Reworking a nanobody against a HicA-family toxin

The target is a HicA-family toxin from an Acidimicrobiia bacterium, part of a type II toxin-antitoxin system. The binder is a nanobody, a single antibody domain that reaches its target mainly through three loops, CDR1, CDR2 and CDR3. Both structures and outcomes here are computed by a structure prediction model, and no experiment has tested them. Residues are numbered sequentially along each chain.

Target: MSRRLTPVSHRDLLRKLRSLGWEGPMRGSKHSHMVRPGREYPLTIPNPHSGQEVSVPLLRQILRQAGISRDEWLDG

Starting nanobody: QVQLVESGGGLVQPGGRLRLSCAASGFTFSIILYQWYRQSPGTERELVAAIASAGGWTDYGDSVKGRFTISRDNAKTTVYLEMNSLKPEDTATYYCSAWDDDGRYWGRGTQVTVSS

Folding the sequences together gives this model.
Amino acid sequence: MSRRLTPVSHRDLLRKLRSLGWEGPMRGSKHSHMVRPGREYPLTIPNPHSGQEVSVPLLRQILRQAGISRDEWLDG
Amino acid sequence: QVQLVESGGGLVQPGGRLRLSCAASGFTFSIILYQWYRQSPGTERELVAAIASAGGWTDYGDSVKGRFTISRDNAKTTVYLEMNSLKPEDTATYYCSAWDDDGRYWGRGTQVTVSS
């Protein structure tokens, strides 16, 4: 049975992305962005809001944009 | 909304040094990332260096690491590439690039030629 993605806090999103080699965030006017060695494009993530979790649909979108598989995310 | 103008390219002997500048104008406060790329005829563009618009994050291509240094001066909205120990393999057109929330901007490039 496959492990499932779960919602995450903004803090845990950043912590996990950093463990996978992403650096940041750099805060833009609408969004925050992260960068990774060898990746041409910055990754777009939501700006932080106190108490608000990142939903599974949004997390999937972020992982797809970053080229991170579900297993990489869950193992990291 | 952002314009990028490179300067500082030229002809230099192997082992020499150059400093490239990339002057940004327009809505520069929205920029999150600056990059230098280079391209020789018949090849794909290669990432040379990158610097976040805030903080200390930088990145370098393997072939230039230890020889090139990217830096920025936010008061002048200018990014620099200090190139030391230049080799003939560094000969290319060097392009400045910047990202904001909406996309990417490119400069027109400046030629660097390293030749004995």

In the modelled complex, the nanobody sits over a strand carrying the target's H31 and H33 and the loops on either side. D101 in CDR3 is the busiest residue: its side chain hydrogen-bonds to S29, H33 and the backbone of S29 and K30. Nearby, W99 packs against Y41 and P42, while R104 forms a salt bridge with E40. In CDR1, I32 rests on H33, L33 on V35, and Q35 bonds to the backbone of E40. CDR2 adds A52 against M26, W57 against E23 and V35, and D59 beside P37, bonded to the backbone of G38. Each step below changes the best design so far, called the reference.

What happens if two charged CDR3 residues become plain hydrophobic ones, D101I and R104A? The pair is predicted to bind worse, so the starting design remains the reference. D101 gives up its hydrogen bonds around S29, K30 and H33, and R104 its salt bridge with E40. Neither replacement side chain can form such polar contacts, a likely reason that the model no longer places the binder confidently.

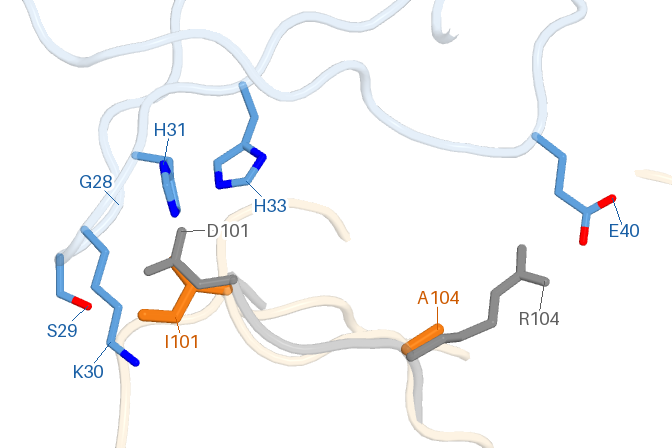
Close-up of D101I and R104A laid onto the earlier design's pose, with old side chains gray, new ones orange and the target's G28, S29, K30, H31, H33 and E40 blue. Here and below, any dashes link polar atoms that lie close in one sampled model; the description keeps to bonds found in a majority of the models.

Can CDR1 take a slightly smaller side chain, I32V, while CDR3 loses a charge through R104Q? This is expected to make almost no difference, and the reference stands. V32 still touches H33 and adds M26, but Q104 loses the salt bridge with E40 and only grazes Y41. New contacts from L47 to E40 and from D101 to H31 may offset that loss.

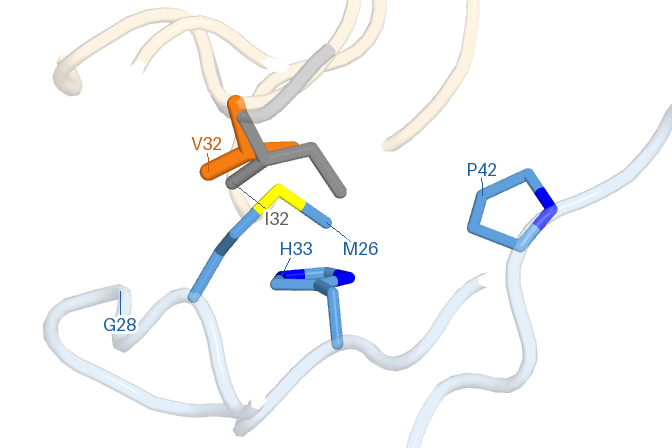
Close-up of I32V beside the target's M26, G28, H33 and P42.

What does an aromatic ring do in CDR1, with I32Y, when CDR2 also takes the shorter D59S? The pair is predicted to bind far better and becomes the new reference. I32 touched only H33, whereas Y32 packs against M26, G28, H33 and P42 and hydrogen-bonds to H33. S59 loses the bond to G38's backbone and has only slight contact with P37, so the larger, aromatic Y32 is the likelier source of the gain.

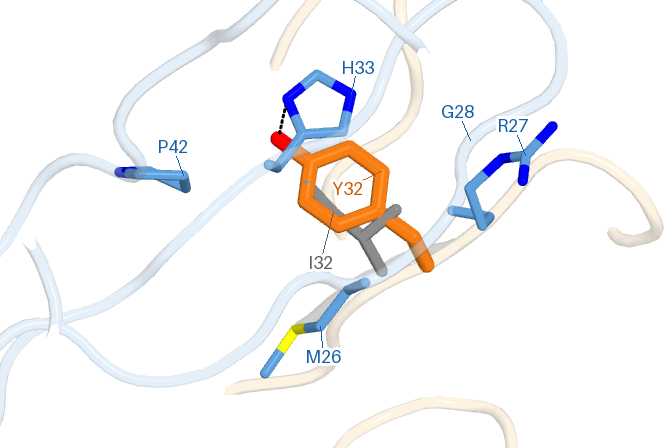
Close-up of I32Y with the target's M26, R27, G28, H33 and P42.

Would CDR1 accept a differently branched side chain, L33I, alongside a reversed charge in CDR3, D101R? Together they are expected to hurt badly, and neither is kept. L33 had packed on M26 and V35, and D101 had bonded around S29, K30 and H33. Arginine would bring positive charge close to the target's K30, which probably contributes to the loss of a confident placement.

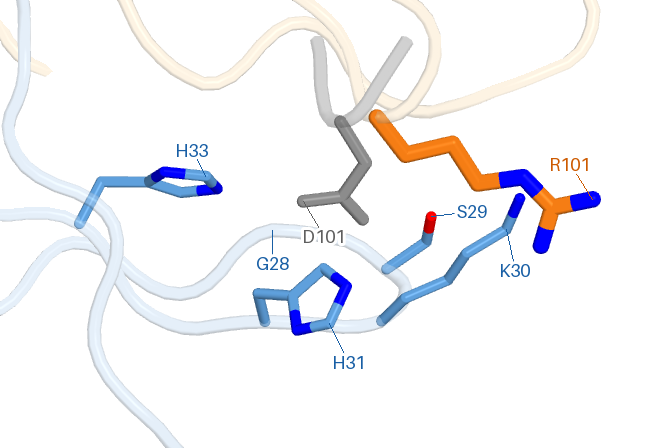
Close-up of D101R laid onto the earlier design's pose, near the target's G28, S29, K30, H31 and H33.

Can position 32 manage with a small polar group, Y32S, if CDR3 gains a ring through R104Y? The design is predicted to bind far worse, so Y32 and R104 stay. Y32 had covered M26, G28, H33 and P42, and R104 had paired with E40. Serine is too small to replace the tyrosine ring's contacts, which may be part of the problem, though the two changes are not separated.

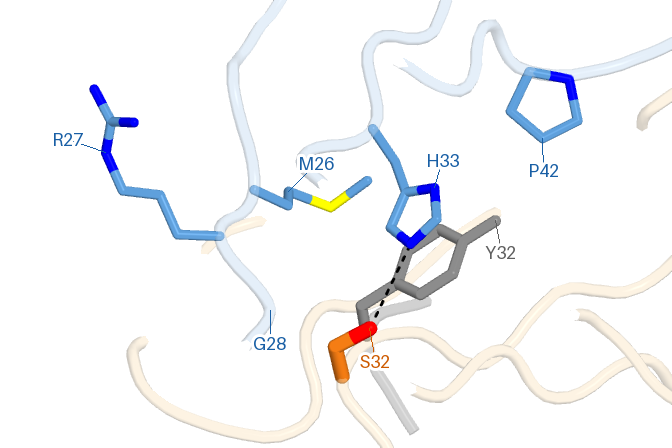
Close-up of Y32S with the target's M26, R27, G28, H33 and P42.

How about three changes across two loops: Y32I in CDR1, with A52L and W57Y in CDR2? The prediction is much worse binding, and all three are dropped. The reference had Y32 spread over four target residues, A52 against M26, and W57 packed on E23, M26 and V35 with a hydrogen bond to E23. Isoleucine lacks Y32's ring and hydroxyl, one plausible cause among three.

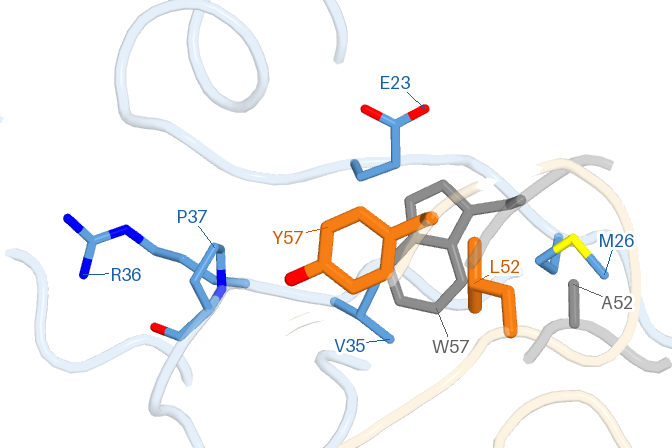
Close-up of W57Y and A52L beside the target's E23, M26, V35, R36 and P37.

Does a smaller ring suit CDR2, W57F, when CDR1 also takes a polar residue through F29N? This pair is expected to help, and both changes carry forward. F57 gives up M26 and the hydrogen bond to E23 but reaches R36 and P37 while keeping E23 and V35. N29 now packs on S29, where F29 had no steady contact. The smaller ring may fit this stretch more easily, but the gain can't be assigned to either change alone.

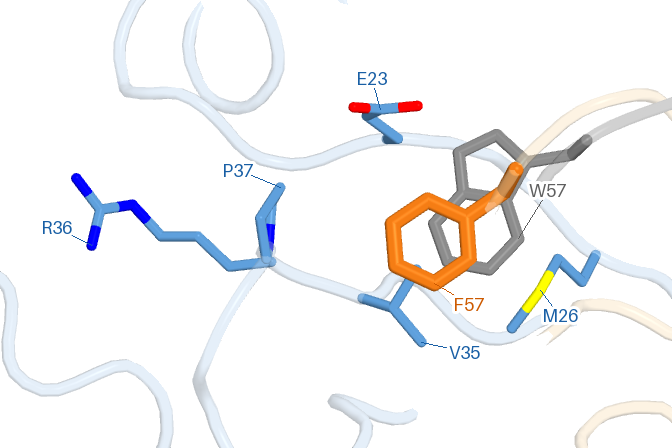
Close-up of W57F with the target's E23, M26, V35, R36 and P37.

What if CDR3's central acid becomes its neutral relative, D101N, while CDR1 gains a positive charge, S30K? The result is predicted to be far weaker binding, and the reference is unchanged. D101 had packed around K30 and hydrogen-bonded to H33 and the backbone of S29 and K30, while the backbone of S30 had bonded to S29. Asparagine is close to aspartate in size but has no negative charge to set against K30, which may matter here.

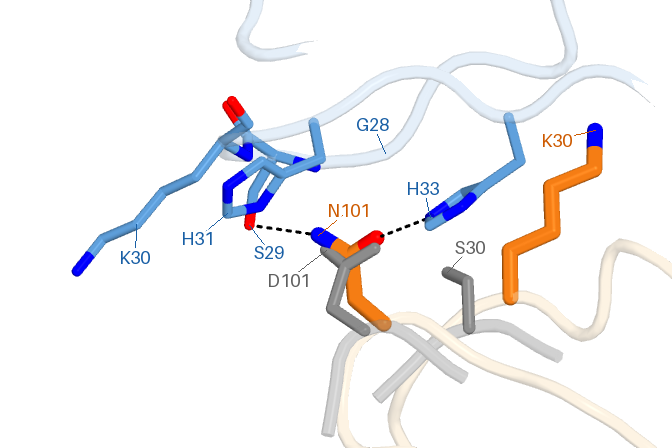
Close-up of D101N and S30K near the target's G28, S29, K30, H31 and H33.

Can three changes work together: Y32F in CDR1, S59D in CDR2 and R104L in CDR3? They are predicted to bind better, and all three enter the reference. F32 keeps M26, H33 and P42 without the hydrogen bond to H33, and D59 matches S59's contacts with P37 and G38. L104 drops the salt bridge with E40 and touches nothing steadily. Y37 now hydrogen-bonds to E40 and L47 packs on it, which perhaps makes up for the lost arginine.

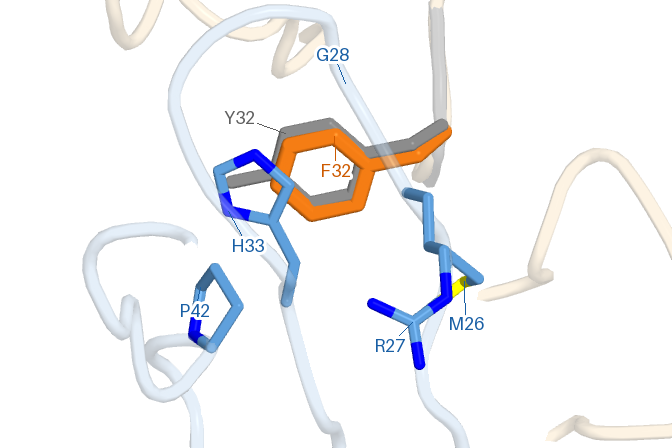
Close-up of Y32F beside the target's M26, R27, G28, H33 and P42.

Is an aromatic ring still needed in CDR1 if F32I is paired with a new hydroxyl in CDR2, F57Y? The pair is expected to hurt severely, so both phenylalanines remain. I32 keeps M26 and H33 but loses P42. Y57 holds on to V35, R36 and P37 and even gains a hydrogen bond to the backbone of R36. Losing the ring at 32 may play a part, but these modest contact changes don't explain so large a drop.

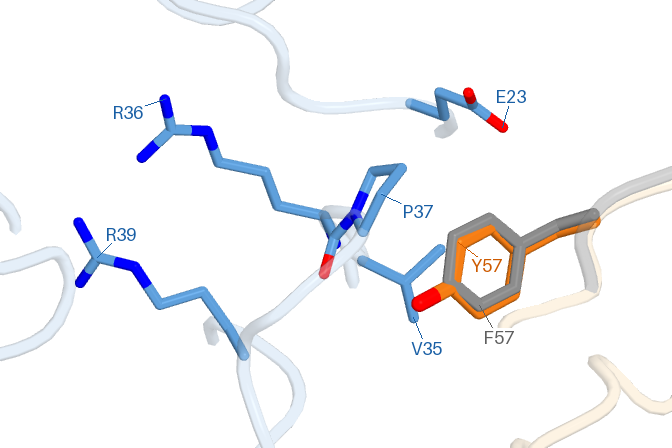
Close-up of F57Y with the target's E23, V35, R36, P37 and R39.

What remains if CDR3's acid loses its side chain, D101G, and CDR1 is trimmed by L33V? Much weaker binding is predicted, and neither change is adopted. D101 had bonded to S29, H31 and H33, and L33 had packed on V35 and P42. Glycine has no side chain with which to make D101's polar contacts, a likely contributor.

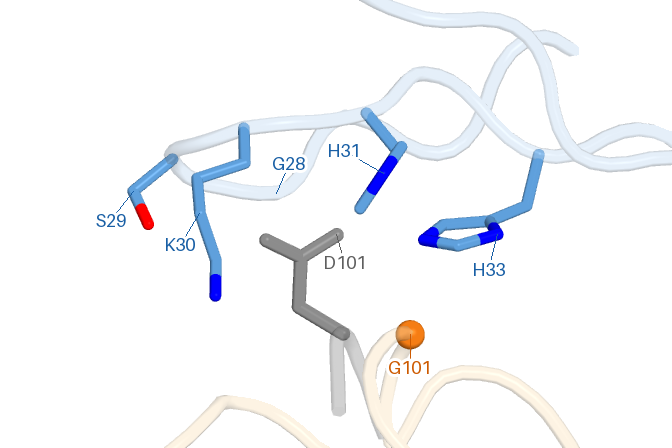
Close-up of D101G laid onto the earlier design's pose, with the target's G28, S29, K30, H31 and H33.

Does F32I fare differently when its partner is D102A, in CDR3? It is again predicted to bind far worse, leaving the reference as it was. F32 had packed on M26, H33 and P42, and D102 had formed a salt bridge with K30. Alanine cannot carry the charge for that bridge, so its loss may add to that of the ring.

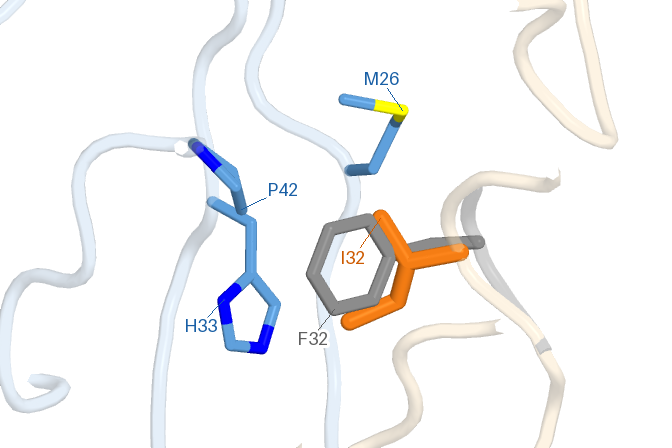
Close-up of F32I laid onto the earlier design's pose, beside the target's M26, H33 and P42.

Could CDR2 swap its acid for a greasy side chain, D59I, as CDR3 trades one aromatic for another, W99Y? The two are expected to hurt greatly, and the reference holds. D59 had bonded to the backbone of G38, and W99 had packed on Y41 and P42. Isoleucine's side chain cannot hydrogen-bond, which may explain some of the damage.

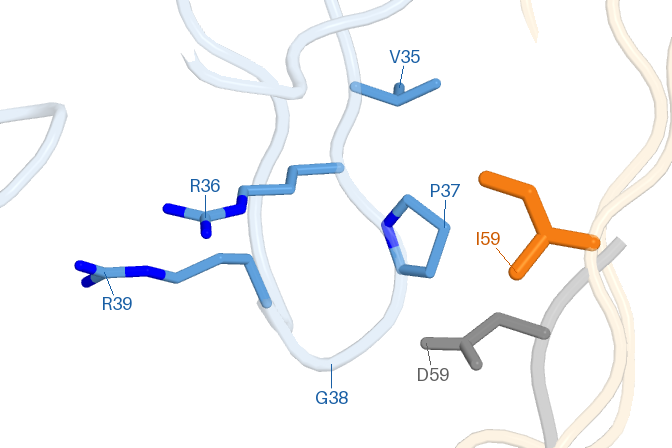
Close-up of D59I near the target's V35, R36, P37, G38 and R39.

What about resizing two CDR1 neighbors, F32L and L33W? Binding is predicted to be far worse, and both originals stay. F32 had covered M26, H33 and P42, while L33 had sat against V35 and P42. Tryptophan is much bulkier than leucine and may not fit in the same space, though the loss of the ring at 32 could be just as important.

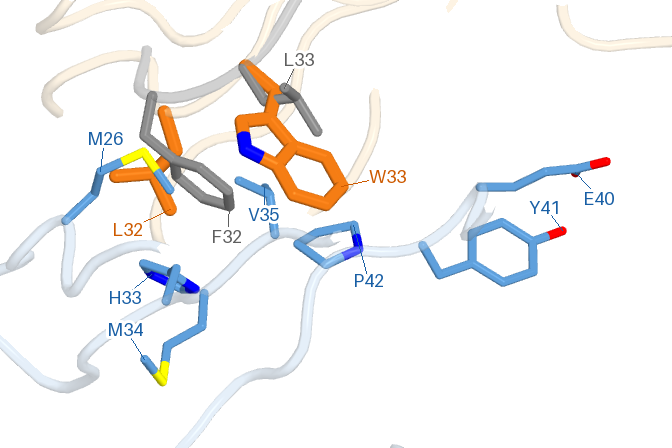
Close-up of F32L and L33W laid onto the earlier design's pose, with the target's M26, H33, M34, V35, E40, Y41 and P42.

Can CDR1 take a tyrosine again, F32Y, together with a charge next door, L33R? This is expected to be much worse, so neither is carried on. Tyrosine served at 32 in earlier references, so suspicion leans toward arginine, whose charge is a poor match for the contacts L33 made with V35 and P42.

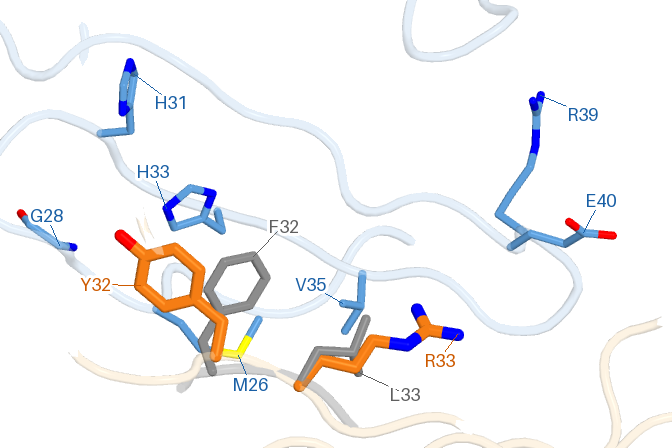
Close-up of L33R and F32Y laid onto the earlier design's pose, with the target's M26, G28, H31, H33, V35, R39 and E40.

What if three polar positions change at once: Q35L in CDR1, D59N in CDR2 and D101Y in CDR3? Far weaker binding is predicted, and the reference keeps all three residues. Q35 had bonded to the backbone of E40, D59 to that of G38, and D101 to several residues from S29 to H33. Tyrosine is larger than aspartate and uncharged, so it probably cannot take over D101's role.

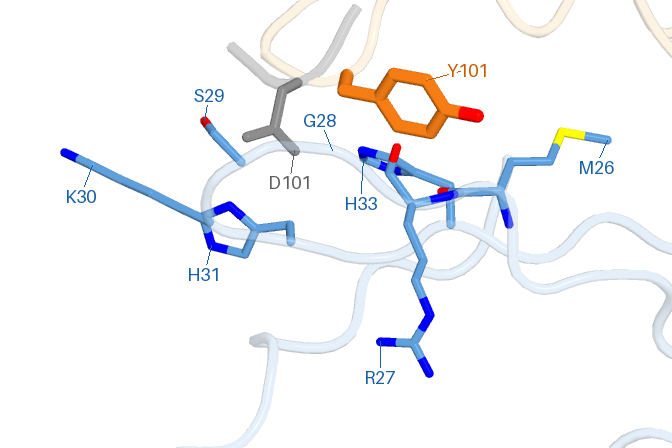
Close-up of D101Y with the target's M26, R27, G28, S29, K30, H31 and H33.

Is a longer acid acceptable in CDR3, D101E, when CDR1 takes a proline, F32P? The pair is predicted to bind far worse and is set aside. Glutamate keeps D101's charge but is longer, and proline lacks the ring that packed on M26, H33 and P42. Either could be responsible.

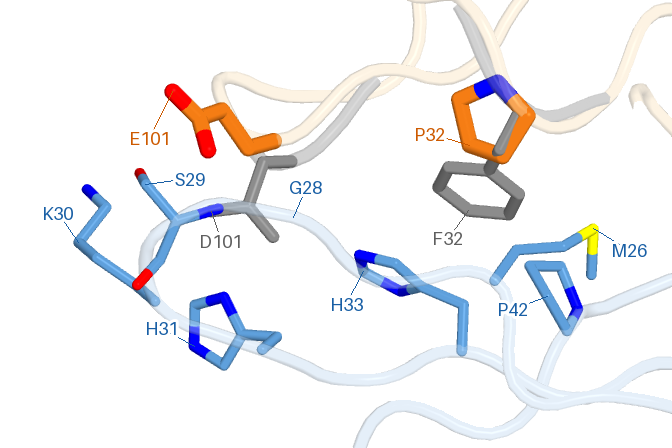
Close-up of D101E and F32P laid onto the earlier design's pose, near the target's M26, G28, S29, K30, H31, H33 and P42.

Does D101E do any better with F32L in CDR1 and F57K in CDR2? The three are expected to hurt just as seriously, and the reference is kept. F57 had packed on V35, R36 and P37. Lysine would place a positive charge beside R36, a probable source of repulsion on top of the changes at 32 and 101.

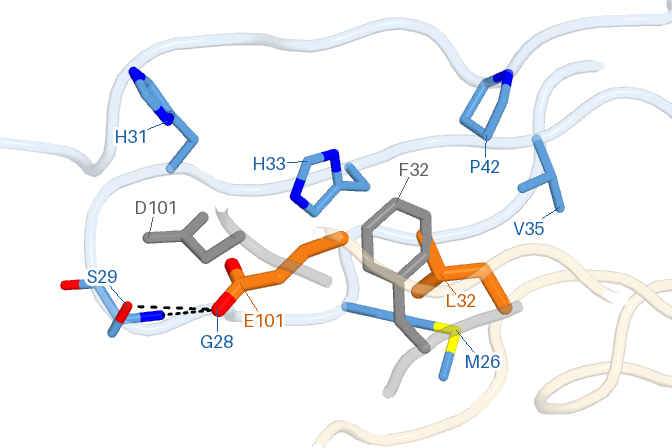
Close-up of D101E and F32L with the target's M26, G28, S29, H31, H33, V35 and P42.

Finally, can two close relatives stand in, L33I in CDR1 and D102E in CDR3? Even these are predicted to bind far worse, and neither is kept. E102 preserves the salt bridge with K30, but I33 loses P42 and only skims V35. Isoleucine's different branching may suit this spot poorly, though the contacts don't fully account for the size of the drop.

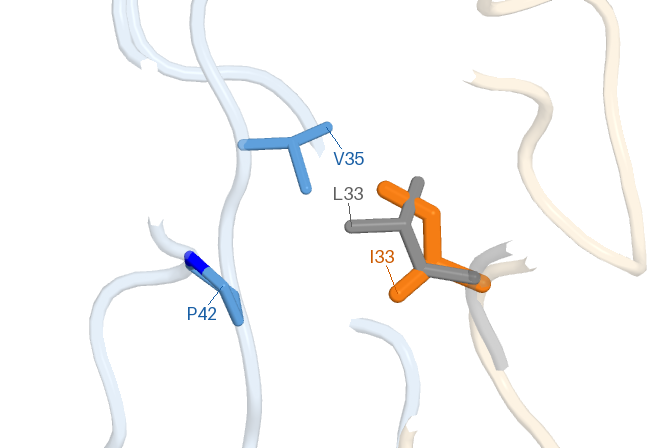
Close-up of L33I beside the target's V35 and P42.

The best design is therefore the reference set by Y32F, S59D and R104L. It differs from the start by F29N, I32F, W57F and R104L, with D59 restored, and is predicted to bind far better than the start.

Final nanobody: QVQLVESGGGLVQPGGRLRLSCAASGFTNSIFLYQWYRQSPGTERELVAAIASAGGFTDYGDSVKGRFTISRDNAKTTVYLEMNSLKPEDTATYYCSAWDDDGLYWGRGTQVTVSS

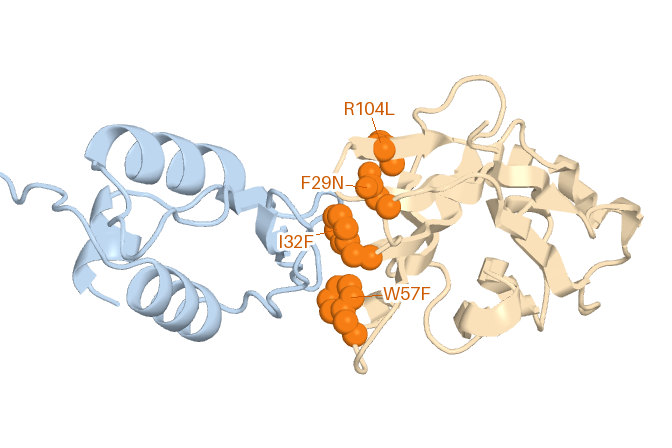
The whole final complex, with the target pale blue, the binder pale orange and the side chains that differ from the start shown as orange spheres.

What does this target want from a binder? The predictions favor an aromatic side chain at 32, packed on the target's M26, H33 and P42. Tyrosine and phenylalanine both appear in improved designs, while serine, proline, leucine and a return to isoleucine appear only in much worse ones. At 101 they favor aspartate, placed among S29, K30, H31 and H33: all six replacements tried, even asparagine and glutamate, come with losses. Leucine at 33, against V35 and P42, looks similarly hard to replace.

Around this core, phenylalanine at 57 suits V35, R36 and P37, and a lysine there is best avoided. Position 59 works with aspartate or serine, both able to bond to G38's backbone. Q35, W99 and D102 are worth keeping for their contacts with E40, with Y41 and P42, and with K30. Position 104 is freer: its salt bridge with E40 looks dispensable, since leucine sits there in the best design. Every step combined changes, so these preferences describe residues in context, and single changes would be needed to confirm each one.